Scientist: How does a helical minibinder grip a surface where aromatic and aliphatic side chains lie right beside charged ones? That is the problem posed by this site on a muconolactone isomerase domain-containing protein from Portibacter.

The target sequence is MEDNRQYMVEFDVYYQIDGEFESKIPSQRDAISRLFAQGKLLSYSLSKERTKLWGVFLVSSESELIQLIEKLPLTRFMDYDYNELLFHNGLSLIPTMSLN

The starting binder is SNDEEIIRLAEELIEMLEEADNIPEEEKEMFIDKLREYIEEVRSGEKPPRFSRRLIGAILFVLYQNAGNIFKSPEDVERFKEVLKELQRAL

Here is the predicted structure of the unmutated complex.
């Protein structure tokens, strides 16, 4: 199936002091980077209070979305919900802004 | 009660933050204000909303990660971290 379905996912983050949460942050960042590289994740945002994360995923099915989310190292510390998007228009800056 | 323990621990954190010697005053005041707001919610006798508990949890995480930058004394850093852990467990 083609990756043609876009989902906005909202995560509610529940931090854990002195435990697995902090130790898994590097692996979470690596997993997110891989999702970007695969084209499965289009954006990833954290609220200023750090209580909410939003991600726009590009996937072939709702089942794939759930599989990708559940493989993330920190999902066990989050509640999440999602909505399929009719469209997603991000500011896709032209190549001149990709110099870094 | 659990509410009394939460209030006691949050007040202890506020006292420690008020005496902190290595944090900008504006940041110190922000953390203190949020802890005070949470204490008032607990004192109201209603269970604090999930958002308020999540916000306090995030604040405790930030304070924990930065404890070594907030206090110069290793003993103060260790005590601060212990109070943070106790409060998180009580939430």
């Amino acid at each position: 199936m083609e990756d043609n379905r876009q989902y906005m996912v909202e995560f509610d983050v529940y931090y854990q002091i002195d435990g697995e949460f902090e130790s898994k942050i590097p692996s979470q960042r690596d997993a997110i980077s891989r999702l970007f590289a695969q084209g499965k994740l289009l954006s990833y945002s954290l609220s200023k209070e750090r209580t909410k994360l939003w991600g726009v995923f590009l996937v072939s099915s709702e089942s794939e979305l759930i599989q990708l989310i559940e493989k993330l190292p920190l999902t066990r510390f989050m509640d999440y919900d999602y909505n399929e998007l009719l469209f997603h228009n991000g500011l896709s800056l032209i190549p001149t802004m990709s110099l870094n | 009660s659990n509410d009394e323990e939460i209030i006691r621990l949050a007040e202890e954190l506020i006292e420690m933050l008020e005496e902190a010697d290595n944090i900008p005053e504006e940041e110190k005041e922000m953390f203190i204000d949020k802890l005070r707001e949470y204490i008032e919610e607990v004192r109201s006798g209603e269970k604090p909303p999930r958002f308020s508990r999540r916000l306090i949890g995030a604040i405790l995480f930030v304070l924990y990660q930065n404890a070594g930058n907030i206090f110069k004394s290793p003993e103060d850093v260790e005590r601060f971290k212990e109070v943070l852990k106790e409060l998180q467990r009580a939430l």

Colleague: The target presents a loop running from Tyr14 to Asp18, with Asp12 on the preceding strand, a helix bearing Phe21, Glu22 and Ile25, and another loop with Glu49, Arg50 and Thr51. The binder meets them with its third and fourth helices. All structures and effects here are computed, and none is confirmed by experiment.

Scientist: What happens when the starting binder takes p.Lys47Pro and p.Gly57Leu together?

Colleague: The predicted effect is strongly positive, and this mutant becomes the incumbent. Binder position 47 lies in a loop and has no lasting target contact as either residue. In the third helix, Gly57 only grazes the target's Tyr15, whereas leucine rests against its Tyr14. The binder's Phe51 also gains the target's Thr51, while its Arg54 loses Val13. Leucine suits both a helix and an aromatic neighbor, but this pair alone cannot assign the credit.

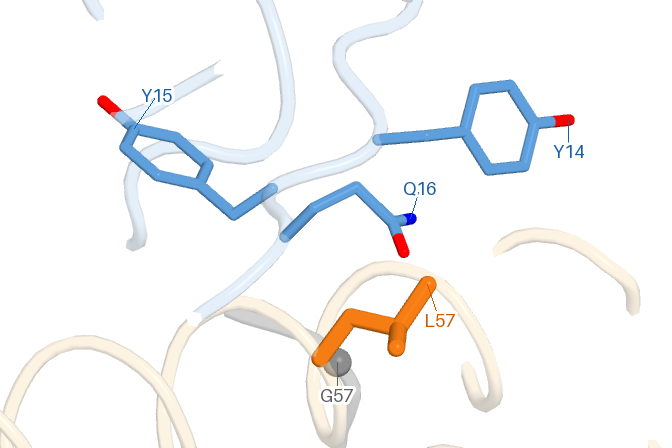
Binder mutation p.Gly57Leu beside target Tyr14, Tyr15 and Gln16, with the old side chain gray, the new one orange and target residues blue. Dashes in these pictures mark polar contacts in a single prediction; the description keeps to bonds found in a majority of the models.

Scientist: And p.Arg50Lys, in the binder's third helix?

Colleague: It is predicted to be beneficial and is carried forward. The arginine skims the target's Tyr14 and Asp79, and lysine skims only Tyr14. The positive charge stays on a slimmer group, but such faint contacts don't explain the gain.

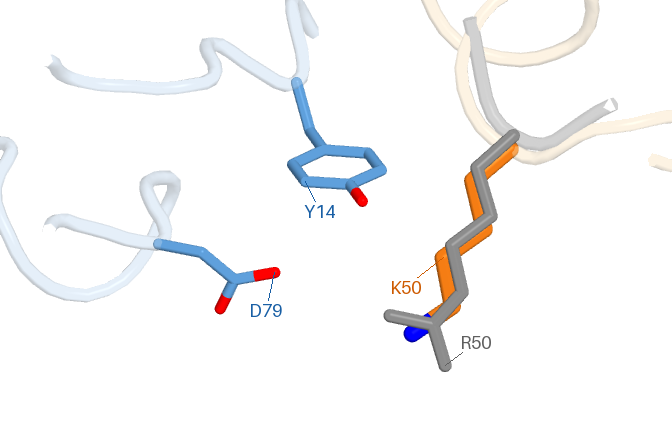
Binder mutation p.Arg50Lys with target Tyr14 and Asp79.

Scientist: What about p.Arg54Leu with p.Gln88Asn?

Colleague: That pair is predicted to be strongly deleterious, so the incumbent stands. The binder's Arg54 lies against the target's Asp12, Val13 and Tyr14, forming a salt bridge to Asp12 and a hydrogen bond to the Thr51 backbone, despite the like charge of nearby Lys52. Gln88, in the binder's fourth helix, touches target Gln16 and Ile17 and hydrogen bonds to the Ile17 backbone. Leucine cannot make arginine's polar bonds, and asparagine has less reach than glutamine. The mutant has no reliable placement, and either mutation could be responsible.

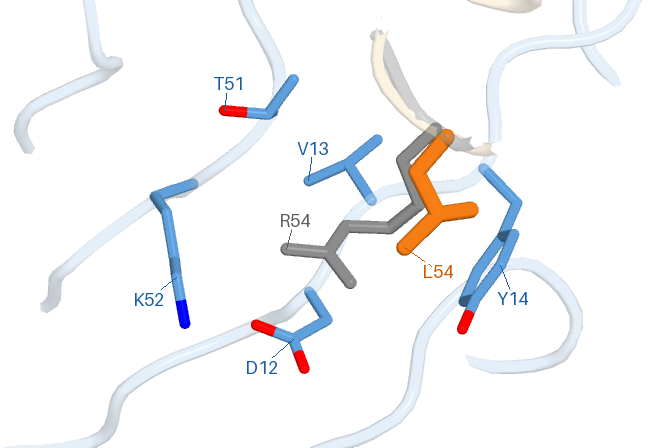
Binder mutation p.Arg54Leu, overlaid on the earlier pose, with target Asp12, Val13, Tyr14, Thr51 and Lys52.

Scientist: How does p.Leu84Tyr fare in the fourth helix?

Colleague: Its predicted effect is strongly negative, and it is dropped. The binder's Leu84 just brushes the target's Ile17, and with tyrosine the complex cannot be placed with confidence. The larger ring may crowd the interface or disturb the binder's own packing, though that is conjecture.

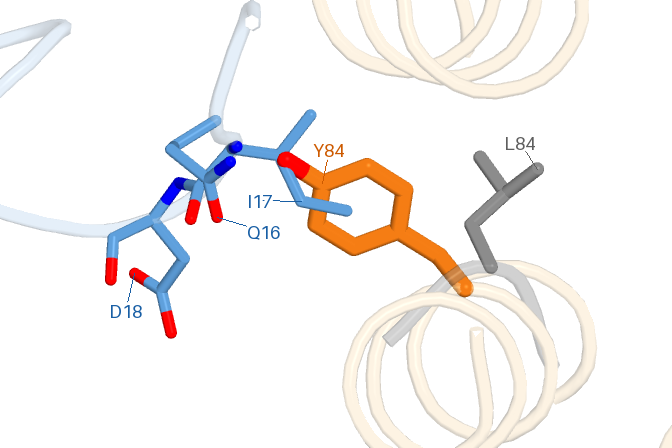
Binder mutation p.Leu84Tyr, overlaid on the earlier pose, with target Gln16, Ile17 and Asp18.

Scientist: Suppose the incumbent takes p.Leu57Gly.

Colleague: A large negative effect is predicted, so leucine stays. Glycine gives up the target's Tyr14 and scarcely reaches Tyr15. The binder's Arg54 loses its hydrogen bond to the Thr51 backbone, and its Gln65 loses one to Glu22. New contacts from binder Ala58 to target Tyr15 and binder Tyr64 to target Asp18 don't compensate. Since Pro47 is still present, this isolates Leu57 as important.

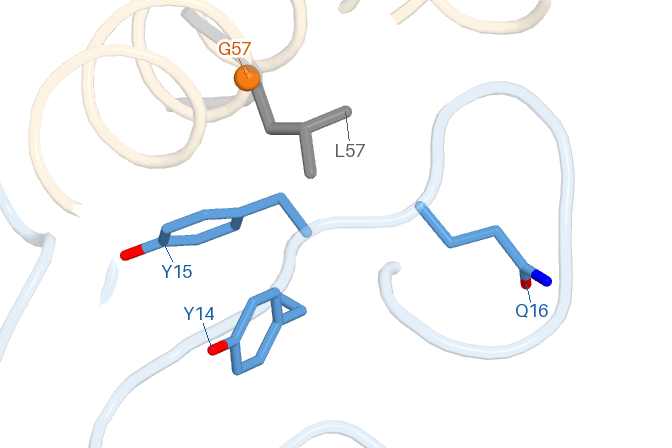
Binder mutation p.Leu57Gly with target Tyr14, Tyr15 and Gln16.

Scientist: What comes of combining p.Phe51Arg and p.Arg54Tyr?

Colleague: Together they are predicted to be highly deleterious, and neither is kept. The binder's Phe51 leans on the target's Thr51, while arginine there finds no stable partner. Tyr54 touches and hydrogen bonds to the target's Tyr14, but lacks the old links to Asp12, Val13 and Thr51. The binder's Leu57 also comes off Tyr14 as its Ala58 settles on Tyr15. The blame can't be divided between the mutations.

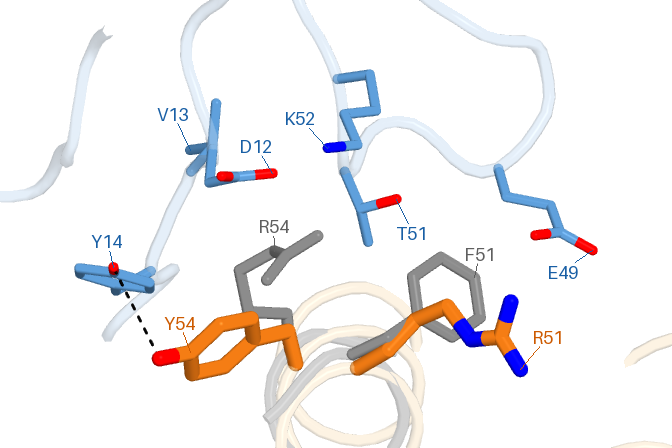
Binder mutations p.Phe51Arg and p.Arg54Tyr with target Asp12, Val13, Tyr14, Glu49, Thr51 and Lys52.

Scientist: And p.Arg54Ile by itself?

Colleague: The predicted effect is negative, and the incumbent holds. Isoleucine still lies against the target's Asp12, Tyr14 and Thr51, but cannot form the salt bridge or backbone hydrogen bond. The binder's Lys50 now pairs with target Asp12 and Asp79, and its Lys34 with Glu49, which may soften the loss.

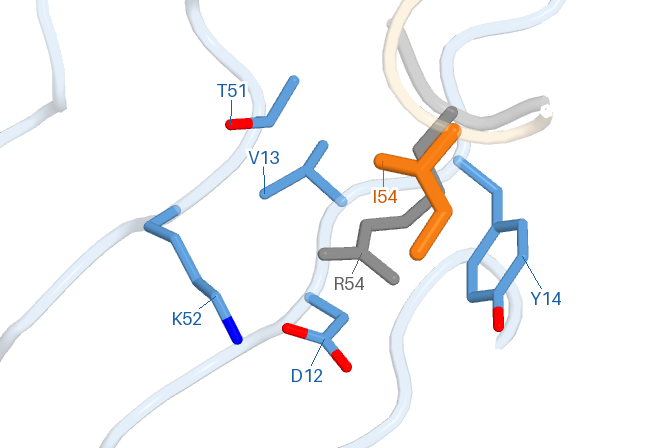
Binder mutation p.Arg54Ile with target Asp12, Val13, Tyr14, Thr51 and Lys52.

Scientist: What does p.Leu57Ala do?

Colleague: It is predicted to be severely deleterious and is set aside. Alanine trades leucine's hold on the target's Tyr14 for a glancing touch on Tyr15. The binder's Ala58 moves onto Tyr15, its Phe61 loses Ile17, and its Gln65 loses the hydrogen bond to Glu22. Alanine favors helices, so leucine probably contributes nonpolar bulk as well as helix stability.

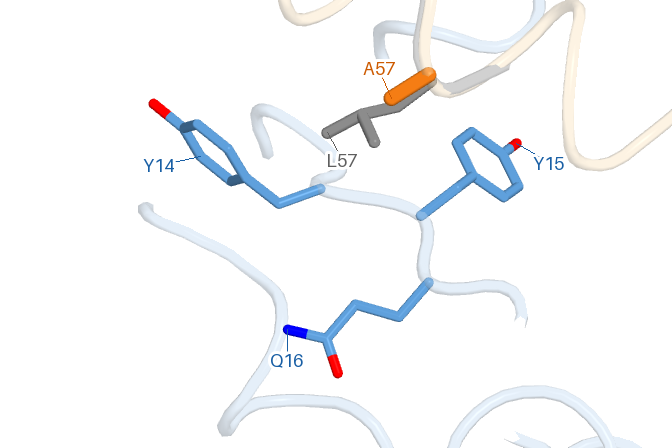
Binder mutation p.Leu57Ala with target Tyr14, Tyr15 and Gln16.

Scientist: How about p.Arg54Lys?

Colleague: Here the predicted effect is sharply negative, so arginine remains. Lysine keeps the salt bridge to the target's Asp12 and touches Val13, Tyr14 and Thr51, but the backbone hydrogen bond is gone. The binder's Phe51 loses target Thr51, while its Ala58 gains Tyr15 and its Gln65 packs against Glu22. Charge alone seems insufficient, perhaps because arginine's broad guanidinium can bridge partners that a lysine amine cannot.

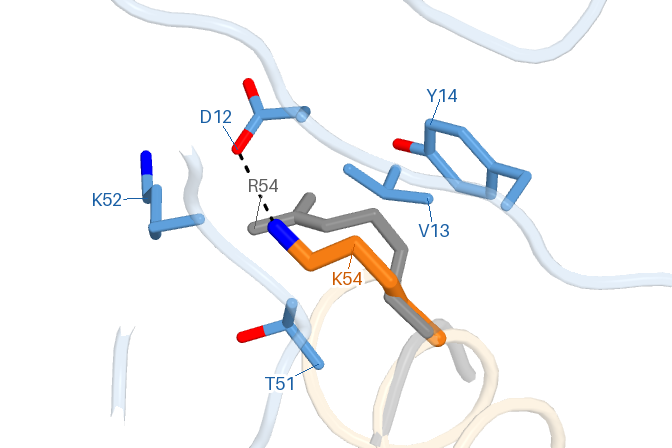
Binder mutation p.Arg54Lys with target Asp12, Val13, Tyr14, Thr51 and Lys52.

Scientist: What is the outcome of p.Ala58Thr?

Colleague: This mutant is predicted to be strongly deleterious and goes no further. The binder's Ala58 sits lightly among the target's Tyr15, Glu49 and Arg50, and threonine presses on Tyr15 and Arg50. The binder's Arg54 then rests against target Thr51 but loses the hydrogen bond to its backbone. A branched side chain may wedge the helix out of position.

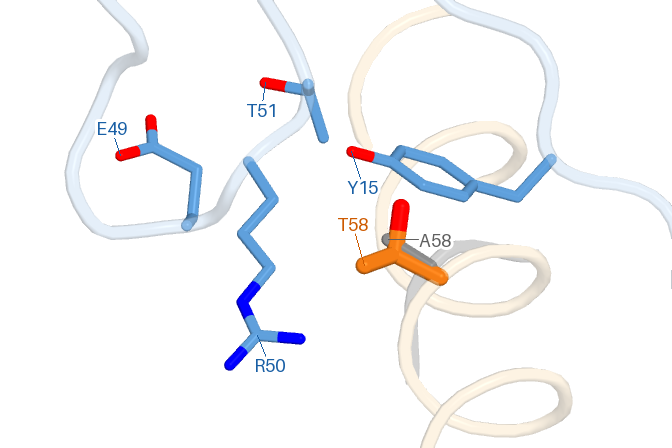
Binder mutation p.Ala58Thr with target Tyr15, Glu49, Arg50 and Thr51.

Scientist: And p.Leu57His?

Colleague: The effect is predicted to be strongly negative, leaving the incumbent unchanged. Leucine sits against the target's Tyr14, but the histidine mutant yields no trustworthy arrangement to compare. A flat, polar ring is presumably a poor substitute for an aliphatic group here.

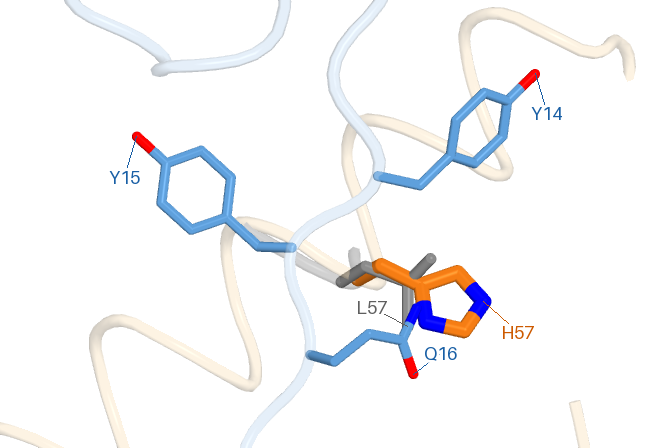
Binder mutation p.Leu57His, overlaid on the earlier pose, with target Tyr14, Tyr15 and Gln16.

Scientist: What about p.Arg53Lys, also in the third helix?

Colleague: Its predicted effect is positive, making it the new incumbent. The binder's Arg53 only grazes the target's Tyr14, and lysine keeps the charge without any persistent target contact. The contacts leave this improvement unexplained.

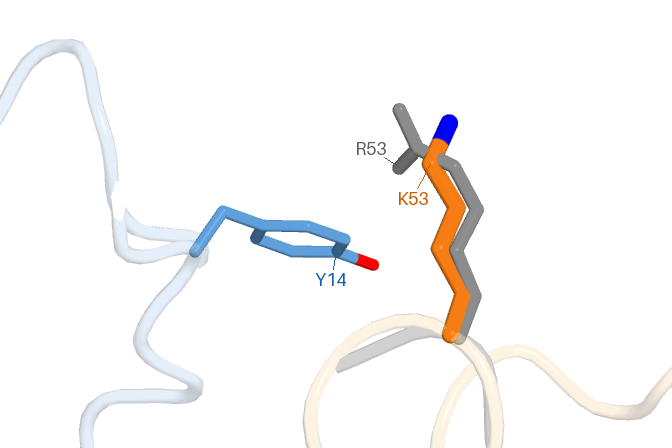
Binder mutation p.Arg53Lys with target Tyr14.

Scientist: How does that incumbent respond to p.Leu55Lys?

Colleague: The mutation is predicted to be highly deleterious and is discarded. The binder's Leu55 lies against the target's Glu49 and Thr51. Lysine retains only Thr51 and forms no salt bridge to Glu49, and the binder's Phe51 loses its own contact with Thr51. This spot appears to prefer nonpolar cover, despite the acid nearby.

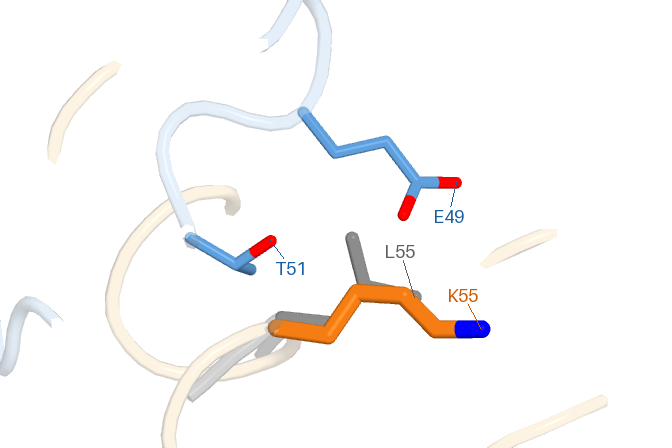
Binder mutation p.Leu55Lys with target Glu49 and Thr51.

Scientist: What if p.Arg54Leu comes with p.Gln65Glu?

Colleague: The pair is predicted to be neutral, so the incumbent stays. Leu54 covers the target's Asp12, Tyr14 and Thr51 without arginine's polar bonds. In the same helix, Glu65 replaces a hydrogen bond to the target's Glu22 with a like-charge approach, and the binder's Ala58 loses target Arg50. Meanwhile the binder's Lys50 pairs with Asp12 and its Lys34 with Glu49, which may offset those losses. Arg54 is therefore replaceable in some settings. That casts suspicion on p.Gln88Asn in the earlier pair, though the backgrounds differ.

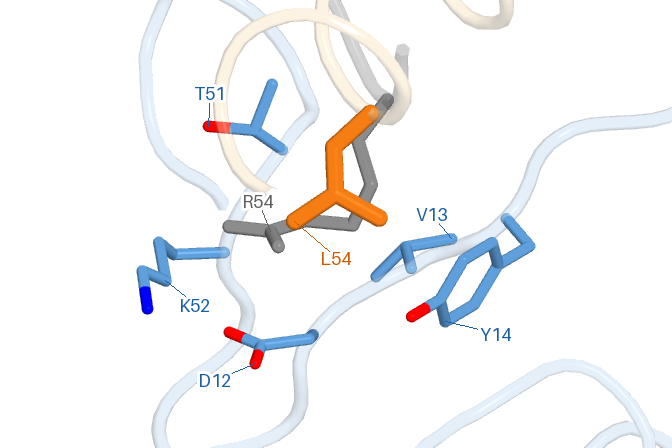
Binder mutation p.Arg54Leu with target Asp12, Val13, Tyr14, Thr51 and Lys52.

Scientist: And p.Leu57Asn?

Colleague: The predicted effect is large and negative, and leucine is retained. Asparagine is close to leucine in size but polar, and it leaves the target's Tyr14, hardly touching Tyr15. The binder's Ala58 shifts from target Arg50 to Tyr15, and its Gln88 gains a hydrogen bond to the Tyr15 backbone. Size without nonpolar character seems not to be enough.

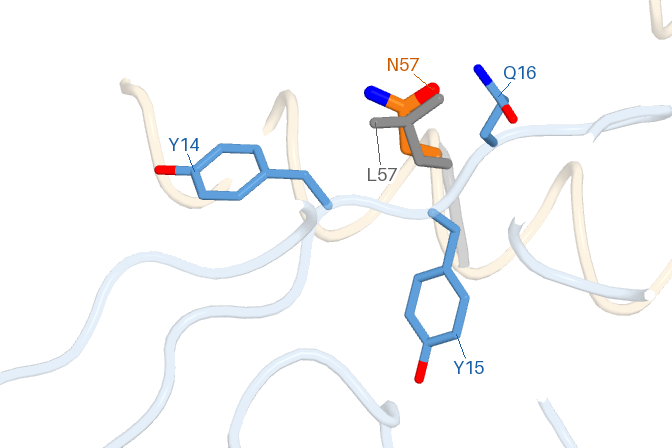
Binder mutation p.Leu57Asn with target Tyr14, Tyr15 and Gln16.

Scientist: What does p.Leu57Ala do now that Lys53 is present?

Colleague: It is again predicted to be strongly deleterious, and the incumbent stands. Alanine loses the target's Tyr14 and merely brushes Tyr15, while the binder's Ala58 swaps target Arg50 for Tyr15. The binder's Arg54 gains a hydrogen bond to the Val13 backbone and its Gln65 packs against Glu22, but these apparently cannot replace the leucine.

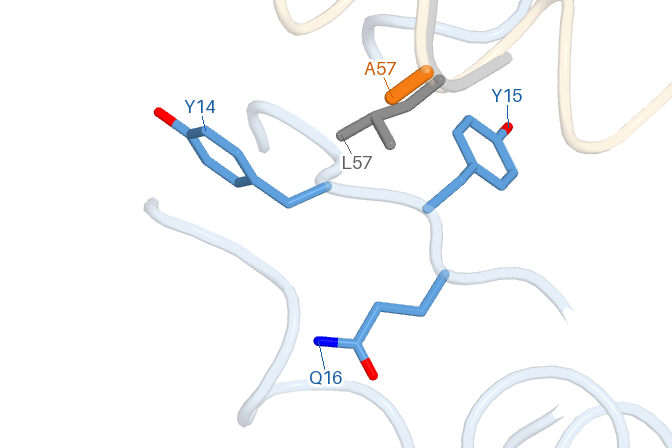
Binder mutation p.Leu57Ala with target Tyr14, Tyr15 and Gln16.

Scientist: Which design comes out best overall?

Colleague: The one carrying p.Lys47Pro, p.Arg50Lys, p.Arg53Lys and p.Gly57Leu. It is predicted to be far better than the start, with a confidently modelled interface.

Its sequence is SNDEEIIRLAEELIEMLEEADNIPEEEKEMFIDKLREYIEEVRSGEPPPKFSKRLILAILFVLYQNAGNIFKSPEDVERFKEVLKELQRAL

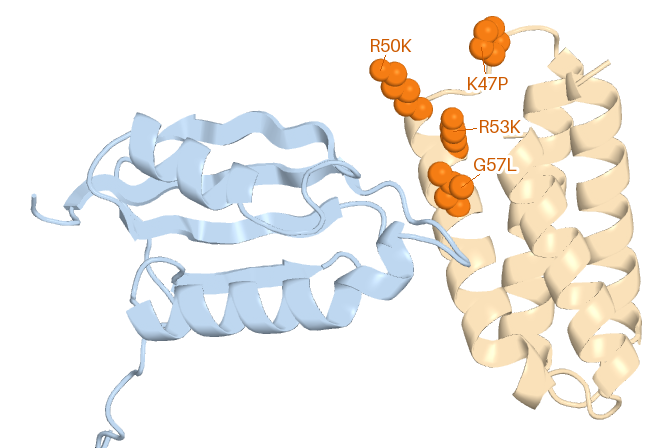
The whole final complex, with the target pale blue, the binder pale orange and side chains that differ from the start as orange spheres.

Scientist: So what does this target want from a binder?

Colleague: The predictions favor leucine at binder position 57, against the target's Tyr14. They favor Arg54 spanning the target's Asp12 and Thr51 backbone, although leucine is tolerated alongside Glu65, where Lys50 takes over Asp12. Nonpolar Phe51 and Leu55 cover the target's Thr51, a small Ala58 fits beside its Arg50, and lysine is preferred to arginine at binder positions 50 and 53.

The rest of the modelled interface is less well probed. The binder's Phe61 lies among target Tyr15, Ile17, Phe21, Glu22 and Ile25, its Val62 meets Arg50, and its Gln65 hydrogen bonds to Glu22. Binder Tyr64, Lys85 and Gln88 hold the loop around Ile17, with Lys85 pairing with Asp18.

The predictions argue against small or polar residues at binder position 57, lysine or isoleucine at 54, lysine at 55, threonine at 58 and tyrosine at 84. Added contacts deserve caution when they come at the cost of the hold on the target's Tyr14 or Thr51.